# Mutating a minibinder against RNA polymerase subunit G

The target was subunit G of the DNA-directed RNA polymerase from the archaeon Desulfurococcus.

Target sequence: MVEYECSISEIQQLRAPKVYRLKASCGSGLLIEVELHEEVVEQPRVDDTVVEVYVGGDREACLEKYFCAQGYIVSNTMLGGTYRTVISLHGLLVVIRSPGELGLKPMDKVYVGLTFKSKPG

Starting binder, 67 residues: GLKDMLEEVKSLAKERVAKYGLNDVKVSLSKRGRFVFEFGPSLFTLAEGVASKKSVEIIFDLLIEHQ

Structure prediction before any mutation:
């Protein structure tokens, strides 16, 4: 069970209609990218929004978030001391780049939860 | 209220279930008032403020397409 407080660095419009990729920096060299549909999760403002990200096996912890989805780990690879974990939300991808191993194994089920908050003044 | 909206969402889900012959999609309300859609290993939530016929259809597409 891991929660991250992340600053949104970019929102990228994807080729699929109304699907965007949210890119966020979570400190300590951890980067998260999440694909989302505009009709399910409205695009946040980049310059004043923090996203709280839950990644783990606790269904109820995920359901506490504004958005929750269950999917599975597709891959976990390492290159040059940086780990890249790919999670499938059944058509939407989550990519996590981290300096350390997250302990997430391919084919494991996982919950991904998001809550958006305003940055402190 | 949320219970009235839940009944509307369930009605939209029932329409989709009947159209595709899917009887196993579960729709419920979380403690925080989000609509919870479950089918097999898939789960997606939909916040009250964005719940609509269009967003429910998107949720169903996600639940079904990658089964």
């Amino acid at each position: 069970m891991v929660e991250y407080e992340c600053s949104i660095s970019e929102i990228q419009q994807l080729r699929a209609p109304k699907v965007y990729r949210l890119k966020a920096s979570c400190g300590s060299g951890l980067l998260i990218e999440v694909e989302l549909h505009e009709e399910v999760v409205e695009q946040p403002r980049v310059d004043d929004t923090v996203v709280e990200v839950y990644v783990g096996g606790d269904r109820e912890a995920c359901l506490e978030k504004y958005f929750c989805a269950q999917g599975y780990i597709v891959s976990n690879t390492m290159l040059g001391g940086t780990y890249r974990t790919v999670i499938s939300l059944h058509g939407l991808l989550v990519v996590i780049r981290s300096p350390g191993e997250l302990g997430l194994k391919p084919m494991d089920k996982v919950y991904v939860g998001l809550t958006f908050k305003s940055k402190p003044g | 209220g949320l219970k009235d909206m839940l009944e509307e969402v369930k009605s939209l889900a029932k329409e989709r279930v009947a159209k595709y012959g899917l009887n196993d999609v579960k729709v419920s309300l979380s403690k925080r008032g989000r609509f919870v859609f479950e089918f097999g290993p898939s789960l997606f939530t939909l916040a009250e403020g964005v719940a609509s016929k269009k967003s429910v259809e998107i949720i169903f597409d996600l639940l079904i397409e990658h089964q």

The site centred on a target strand running from Tyr66 to Gln70, which paired with the binder's third strand. Beside it, the binder's second helix lay against target His37, Glu39, Val40 and Leu92. Target Arg59 and Glu64 offered charges, and a target loop presented His90.

All structures and outcomes here came from a structure prediction model, not from measurement, and real binding may differ. Each variant was made from the best design so far, and every mutation was in the binder.

## Leucine in place of Ala47, asparagine in place of His66

This variant greatly underperformed the start in silico. Binder Ala47 had rested against target Tyr66, and binder His66 against target His90 and Gly91. The variant could not be placed reliably on the target, so neither mutation could be singled out.

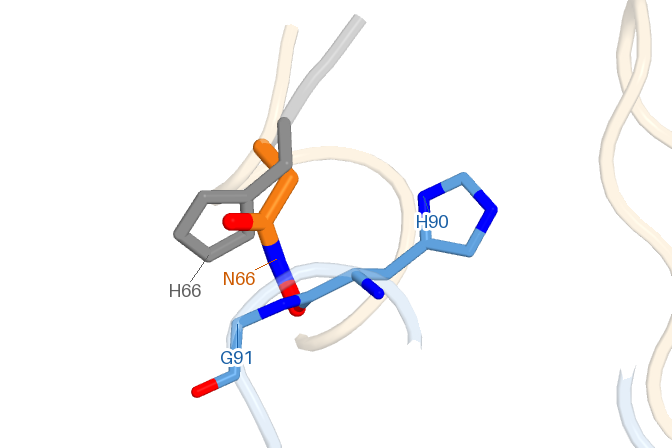
Asparagine (orange) in place of binder His66 (gray), with target His90 and Gly91 (blue). These views use one predicted model apiece and draw its polar contacts as dashes; only those that persist from model to model count as bonds in the text.

## Tryptophan in place of Val50

With tryptophan here, the design underperformed in silico. Valine had touched target Glu42. The larger ring kept that contact, reached target Glu39 and hydrogen-bonded to target Tyr66, while binder Arg34 also gained contacts. These gains left the decline unexplained: more contacts need not mean a better design.

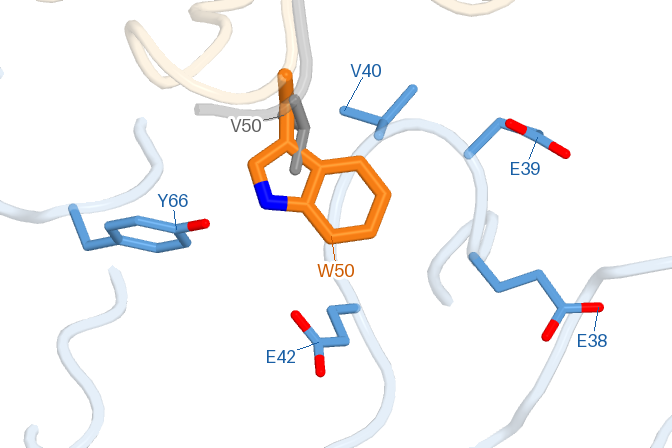
Tryptophan in place of binder Val50, with target Glu39, Glu42 and Tyr66.

## Histidine in place of Arg32

The histidine variant matched the start in silico and was not kept. It still touched target Glu64 but lost arginine's salt bridge, and binder Val36 left target Leu63. Binder Arg34 may have compensated by engaging the target's Glu64 backbone and Tyr66.

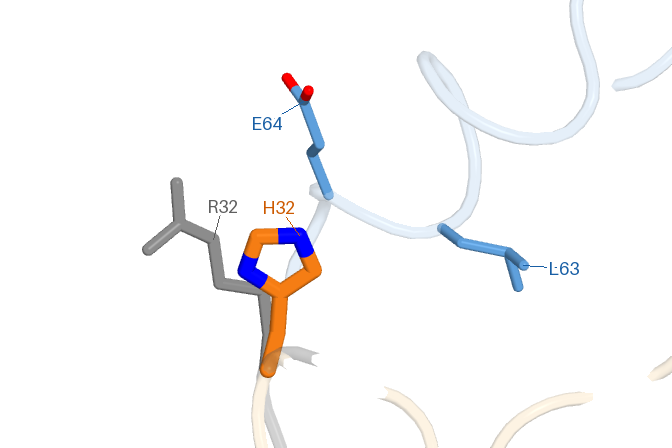
Histidine in place of binder Arg32, with target Leu63 and Glu64.

## Alanine in place of Val17

Alanine outperformed valine in silico, giving a new best design so far. Neither residue, in the binder's first helix, made steady contact with the target, although binder Ile58 now reached target Glu39. Alanine suits helices better than valine does, so the benefit may have come through the binder's own fold.

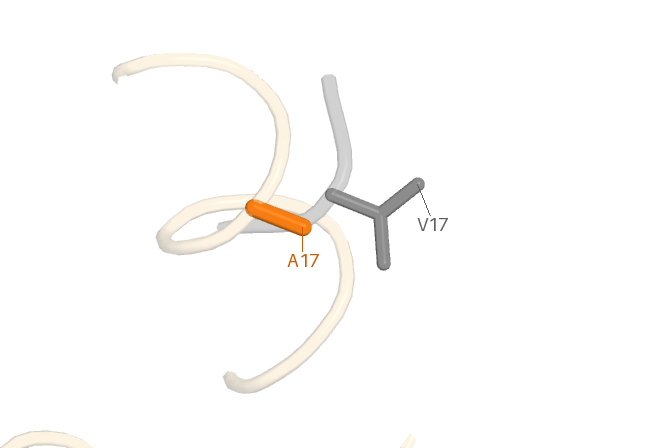
Alanine in place of binder Val17, with no target residue close enough to draw.

## Glutamate in place of Lys54

This charge reversal underperformed the best design so far in silico. From the second helix, lysine had formed a salt bridge with target Glu39, despite lying near positively charged target Lys18. Glutamate held on to neither, so the loss of a charge pair without replacement may have been the cost.

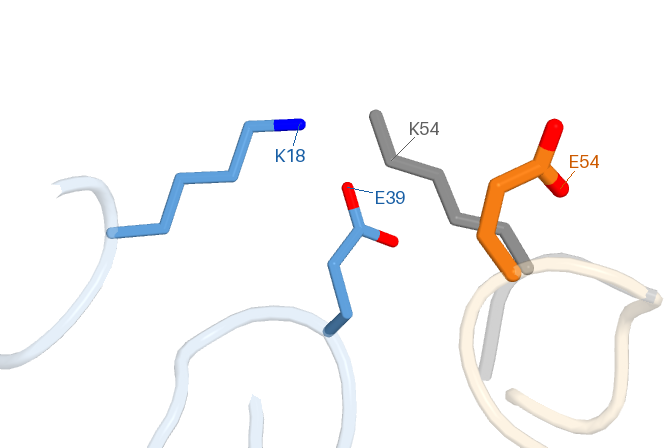
Glutamate in place of binder Lys54, with target Lys18 and Glu39.

## Glutamate in place of Arg34, tyrosine in place of Glu38

In silico, this pair underperformed by a wide margin, and no dependable complex emerged. On the binder's second strand, Arg34 had hydrogen-bonded to the backbone of target Lys65, and Glu38 had formed a salt bridge with target Arg59. Glutamate cannot donate hydrogen bonds as arginine does, and tyrosine is uncharged, so either mutation could have mattered.

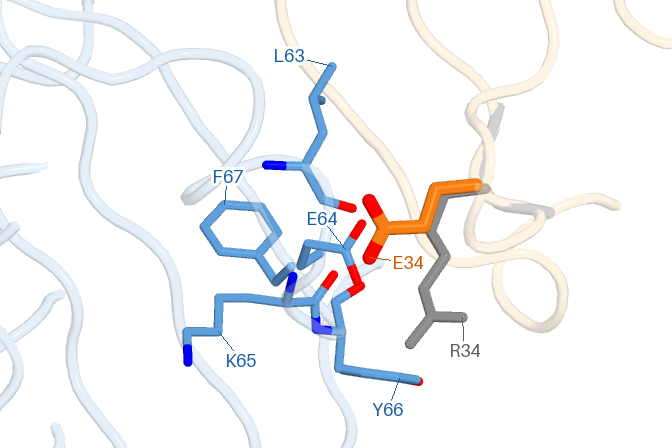
Glutamate in place of binder Arg34, overlaid on the earlier design's pose, with target Leu63 through Phe67.

## Lysine in place of Arg34, leucine in place of Phe44

Together these mutations underperformed heavily in silico. Lysine still bonded to the target backbone. Leucine, on the third strand, kept phenylalanine's contacts with target Phe67 and Ala69 but exchanged target Leu89 for His90. Neighbouring binder Leu43 stopped packing against target Ala69 and Gln70. The strand may have sat less snugly, though the mutations' separate effects were unknown.

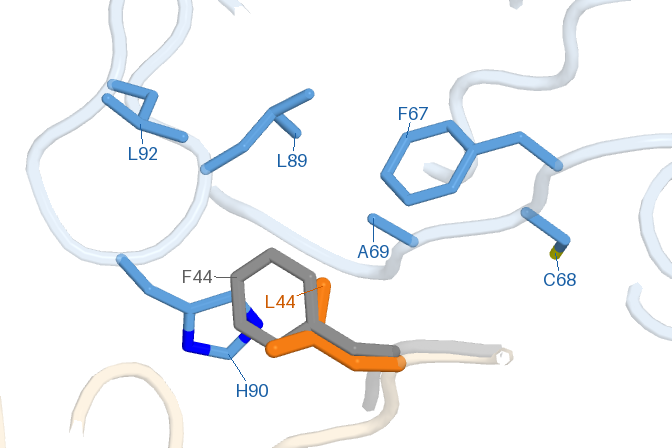
Leucine in place of binder Phe44, with target Phe67, Ala69, Leu89 and His90.

## Phenylalanine in place of Leu46

Phenylalanine severely underperformed leucine in silico, leaving the binder's placement uncertain. Leucine had reached from the third strand to target Val40, which binder Ile58 and Ile59 also touched. A rigid aromatic ring was probably too bulky for this hydrophobic cluster.

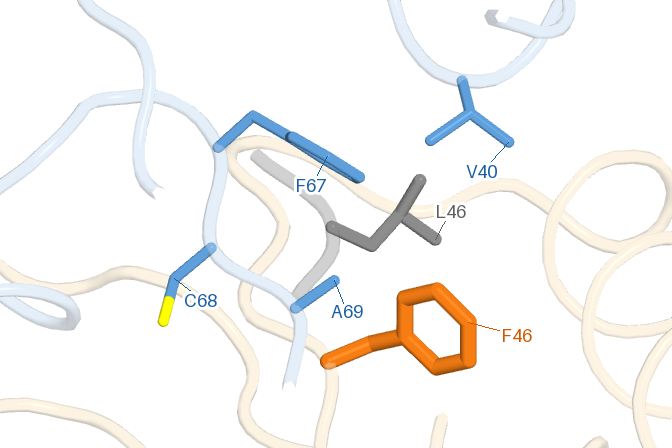
Phenylalanine in place of binder Leu46, overlaid on the earlier design's pose, with target Val40, Phe67 and Ala69.

## Tryptophan in place of Arg32, histidine in place of Leu62

This variant underperformed sharply in silico. Tryptophan traded the salt bridge with target Glu64 for a bond to its backbone and lay against target Lys65, Tyr66 and Thr115. Histidine kept leucine's contact with target Leu92 and bonded to the backbone of target His90. Meanwhile binder Ser42 and Leu43 lost packing, suggesting that the new contacts came at the third strand's expense.

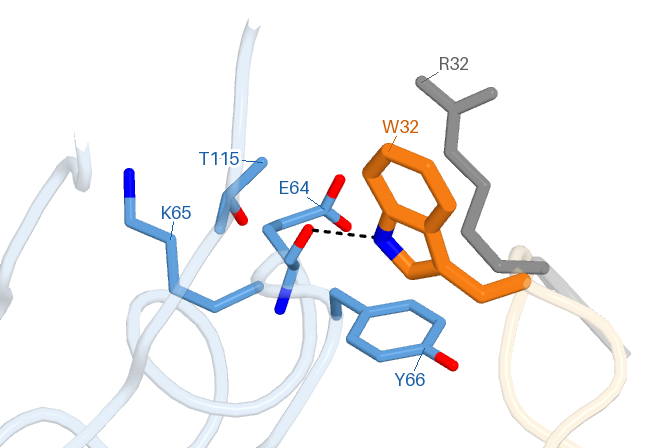
Tryptophan in place of binder Arg32, with the old binder overlaid on the new pose beside target Glu64, Lys65, Tyr66 and Thr115.

## Valine in place of Phe60

The valine variant outperformed the best design so far in silico and was carried forward. This second-helix position had no lasting target contact before or after. Elsewhere, binder Arg34, Ser42 and His66 gained interactions with target Lys65, His90 and Gly91, respectively, while binder Leu43 lost packing against target Gln70. The smaller side chain may have let the binder settle differently.

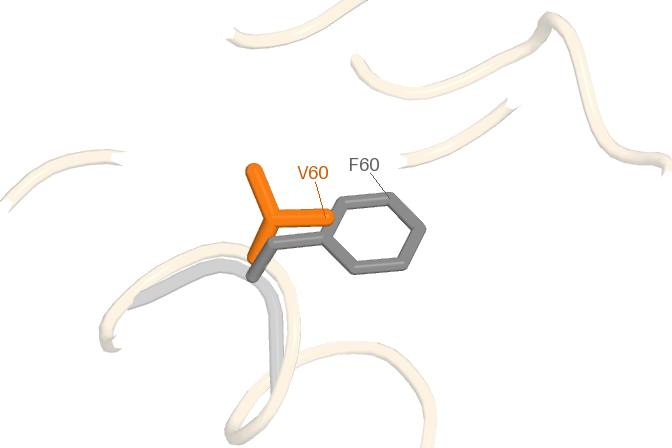
Valine in place of binder Phe60, with no target residue near enough to show.

## Phenylalanine in place of His66

Phenylalanine performed on a par with histidine in silico and was not adopted. Both rings lay against target His90 and Gly91, suggesting that packing mattered more here than histidine's polarity.

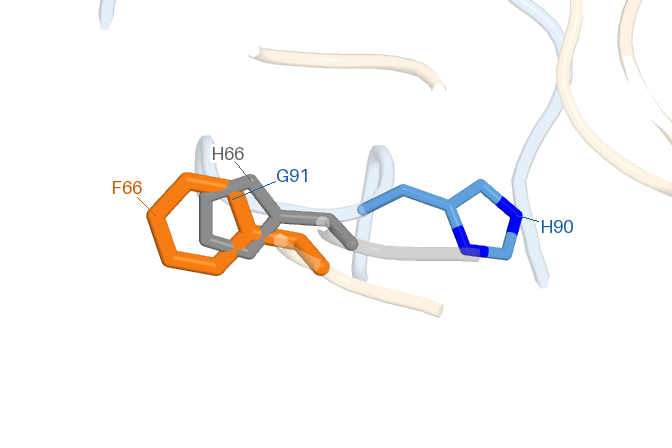
Phenylalanine in place of binder His66, with target His90 and Gly91.

## Glycine in place of Ser42, methionine in place of Phe44

In silico, this variant outperformed the best design so far, and both mutations were kept. Glycine gave up serine's hydrogen bond to target His90 and only grazed the target. Methionine retained target Phe67, Ala69 and His90 but lost Leu89. Target His90 gained a hydrogen bond from the binder's Leu43 backbone and contact with binder Leu63. Added flexibility may have helped the strand fit, but neither mutation was tested alone.

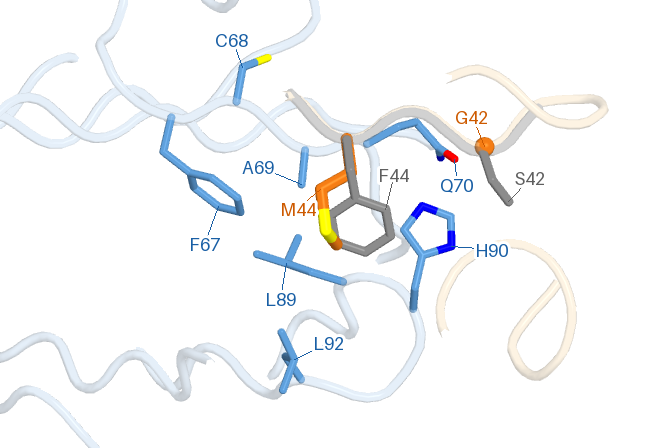
Glycine in place of binder Ser42 and methionine in place of Phe44, with target Phe67, Ala69, Gln70 and His90.

## Leucine in place of Gly42, isoleucine in place of Val50

The two larger side chains greatly underperformed in silico. Leucine pressed against target His90, which glycine had only brushed, and isoleucine added target Val40 to the existing Glu42 contact. Binder Ile58 lost touch with target Val40. Crowding at either position was plausible, but the contacts did not settle the cause.

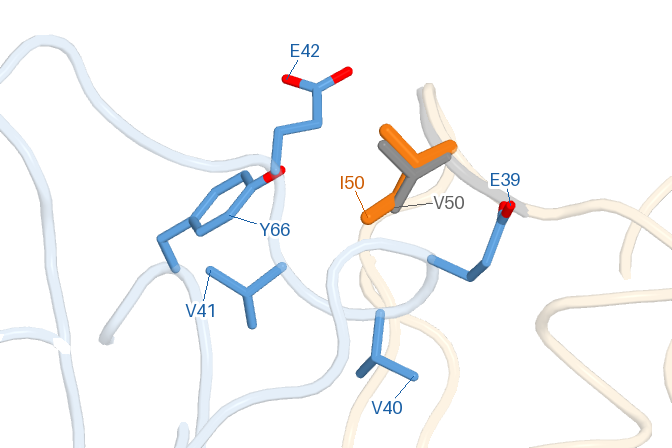
Isoleucine in place of binder Val50, with target Val40 and Glu42.

## Leucine in place of Thr45

Leucine underperformed threonine in silico. It preserved the backbone pairing with target Cys68 and added contacts with target Leu63 and Phe67. However, threonine's hydroxyl had made its own hydrogen bond to the Cys68 backbone, which leucine could not, and binder Arg34 also lost its bond to target Tyr66. The extra packing apparently failed to repay these polar losses.

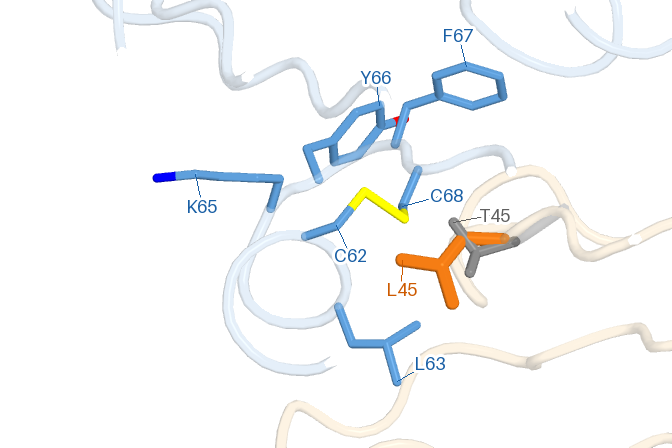
Leucine in place of binder Thr45, with target Leu63, Phe67 and Cys68.

## Lysine in place of Leu22, glutamate in place of Lys54

This pair came out about level in silico and was set aside. Binder position 22, in a loop, had no steady target contact with either residue. This time glutamate formed a salt bridge with target Lys18, while sitting near negatively charged target Glu39. Lysine had faced the like charge of Lys18, so one repulsion may simply have replaced another.

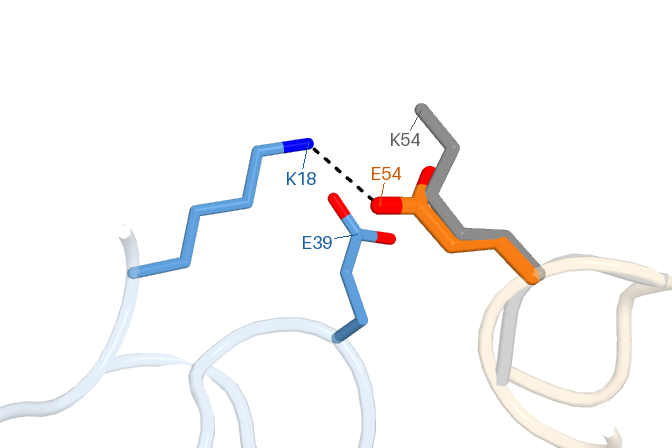
Glutamate in place of binder Lys54, beside target Lys18 and Glu39.

## Glutamate in place of Lys54, tyrosine in place of Leu62

Performance in silico was essentially unchanged, and the best design so far stood. Glutamate again paired with target Lys18 near Glu39. Leucine had only skimmed target His90 and Leu92, whereas tyrosine packed against both and target His37. Binder Ile58 lost target Val40, so gains and losses may have cancelled.

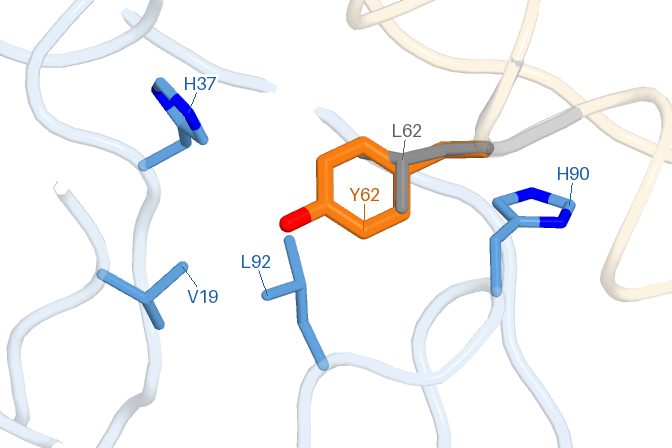
Tyrosine in place of binder Leu62, with target His37, His90 and Leu92.

## The best design and what the target wants

The best design overall carried alanine in place of Val17, glycine in place of Ser42, methionine in place of Phe44 and valine in place of Phe60. It far outperformed the start in silico, with a confidently predicted interface.

Final sequence: GLKDMLEEVKSLAKERAAKYGLNDVKVSLSKRGRFVFEFGPGLMTLAEGVASKKSVEIIVDLLIEHQ

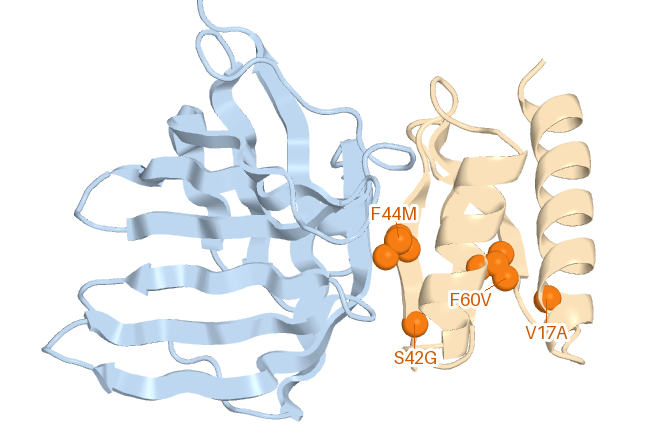
The final complex, with the target pale blue, the binder pale orange and side chains differing from the start as orange spheres.

The predictions favored a binder strand paired through Leu43 and Thr45 with the backbone of target Gln70 and Cys68. Along that strand, they preferred threonine's hydroxyl at 45, leucine at 46 against target Val40, and glycine at 42 combined with flexible, hydrophobic methionine at 44. Binder Ile58 and Ile59 completed the hydrophobic cluster. Around it, binder Arg34 bonded to the target backbone, binder Glu38 paired with target Arg59, and either tested ring at binder position 66 covered target His90. Away from the interface, smaller residues were preferred at binder positions 17 and 60.

The predictions disfavored aromatic bulk at binder positions 46 and 50, leucine at 45, and glutamate at 54 when it found no charge partner. Added contacts alone were a poor guide, especially when the paired strand lost packing or a hydrogen bond in exchange.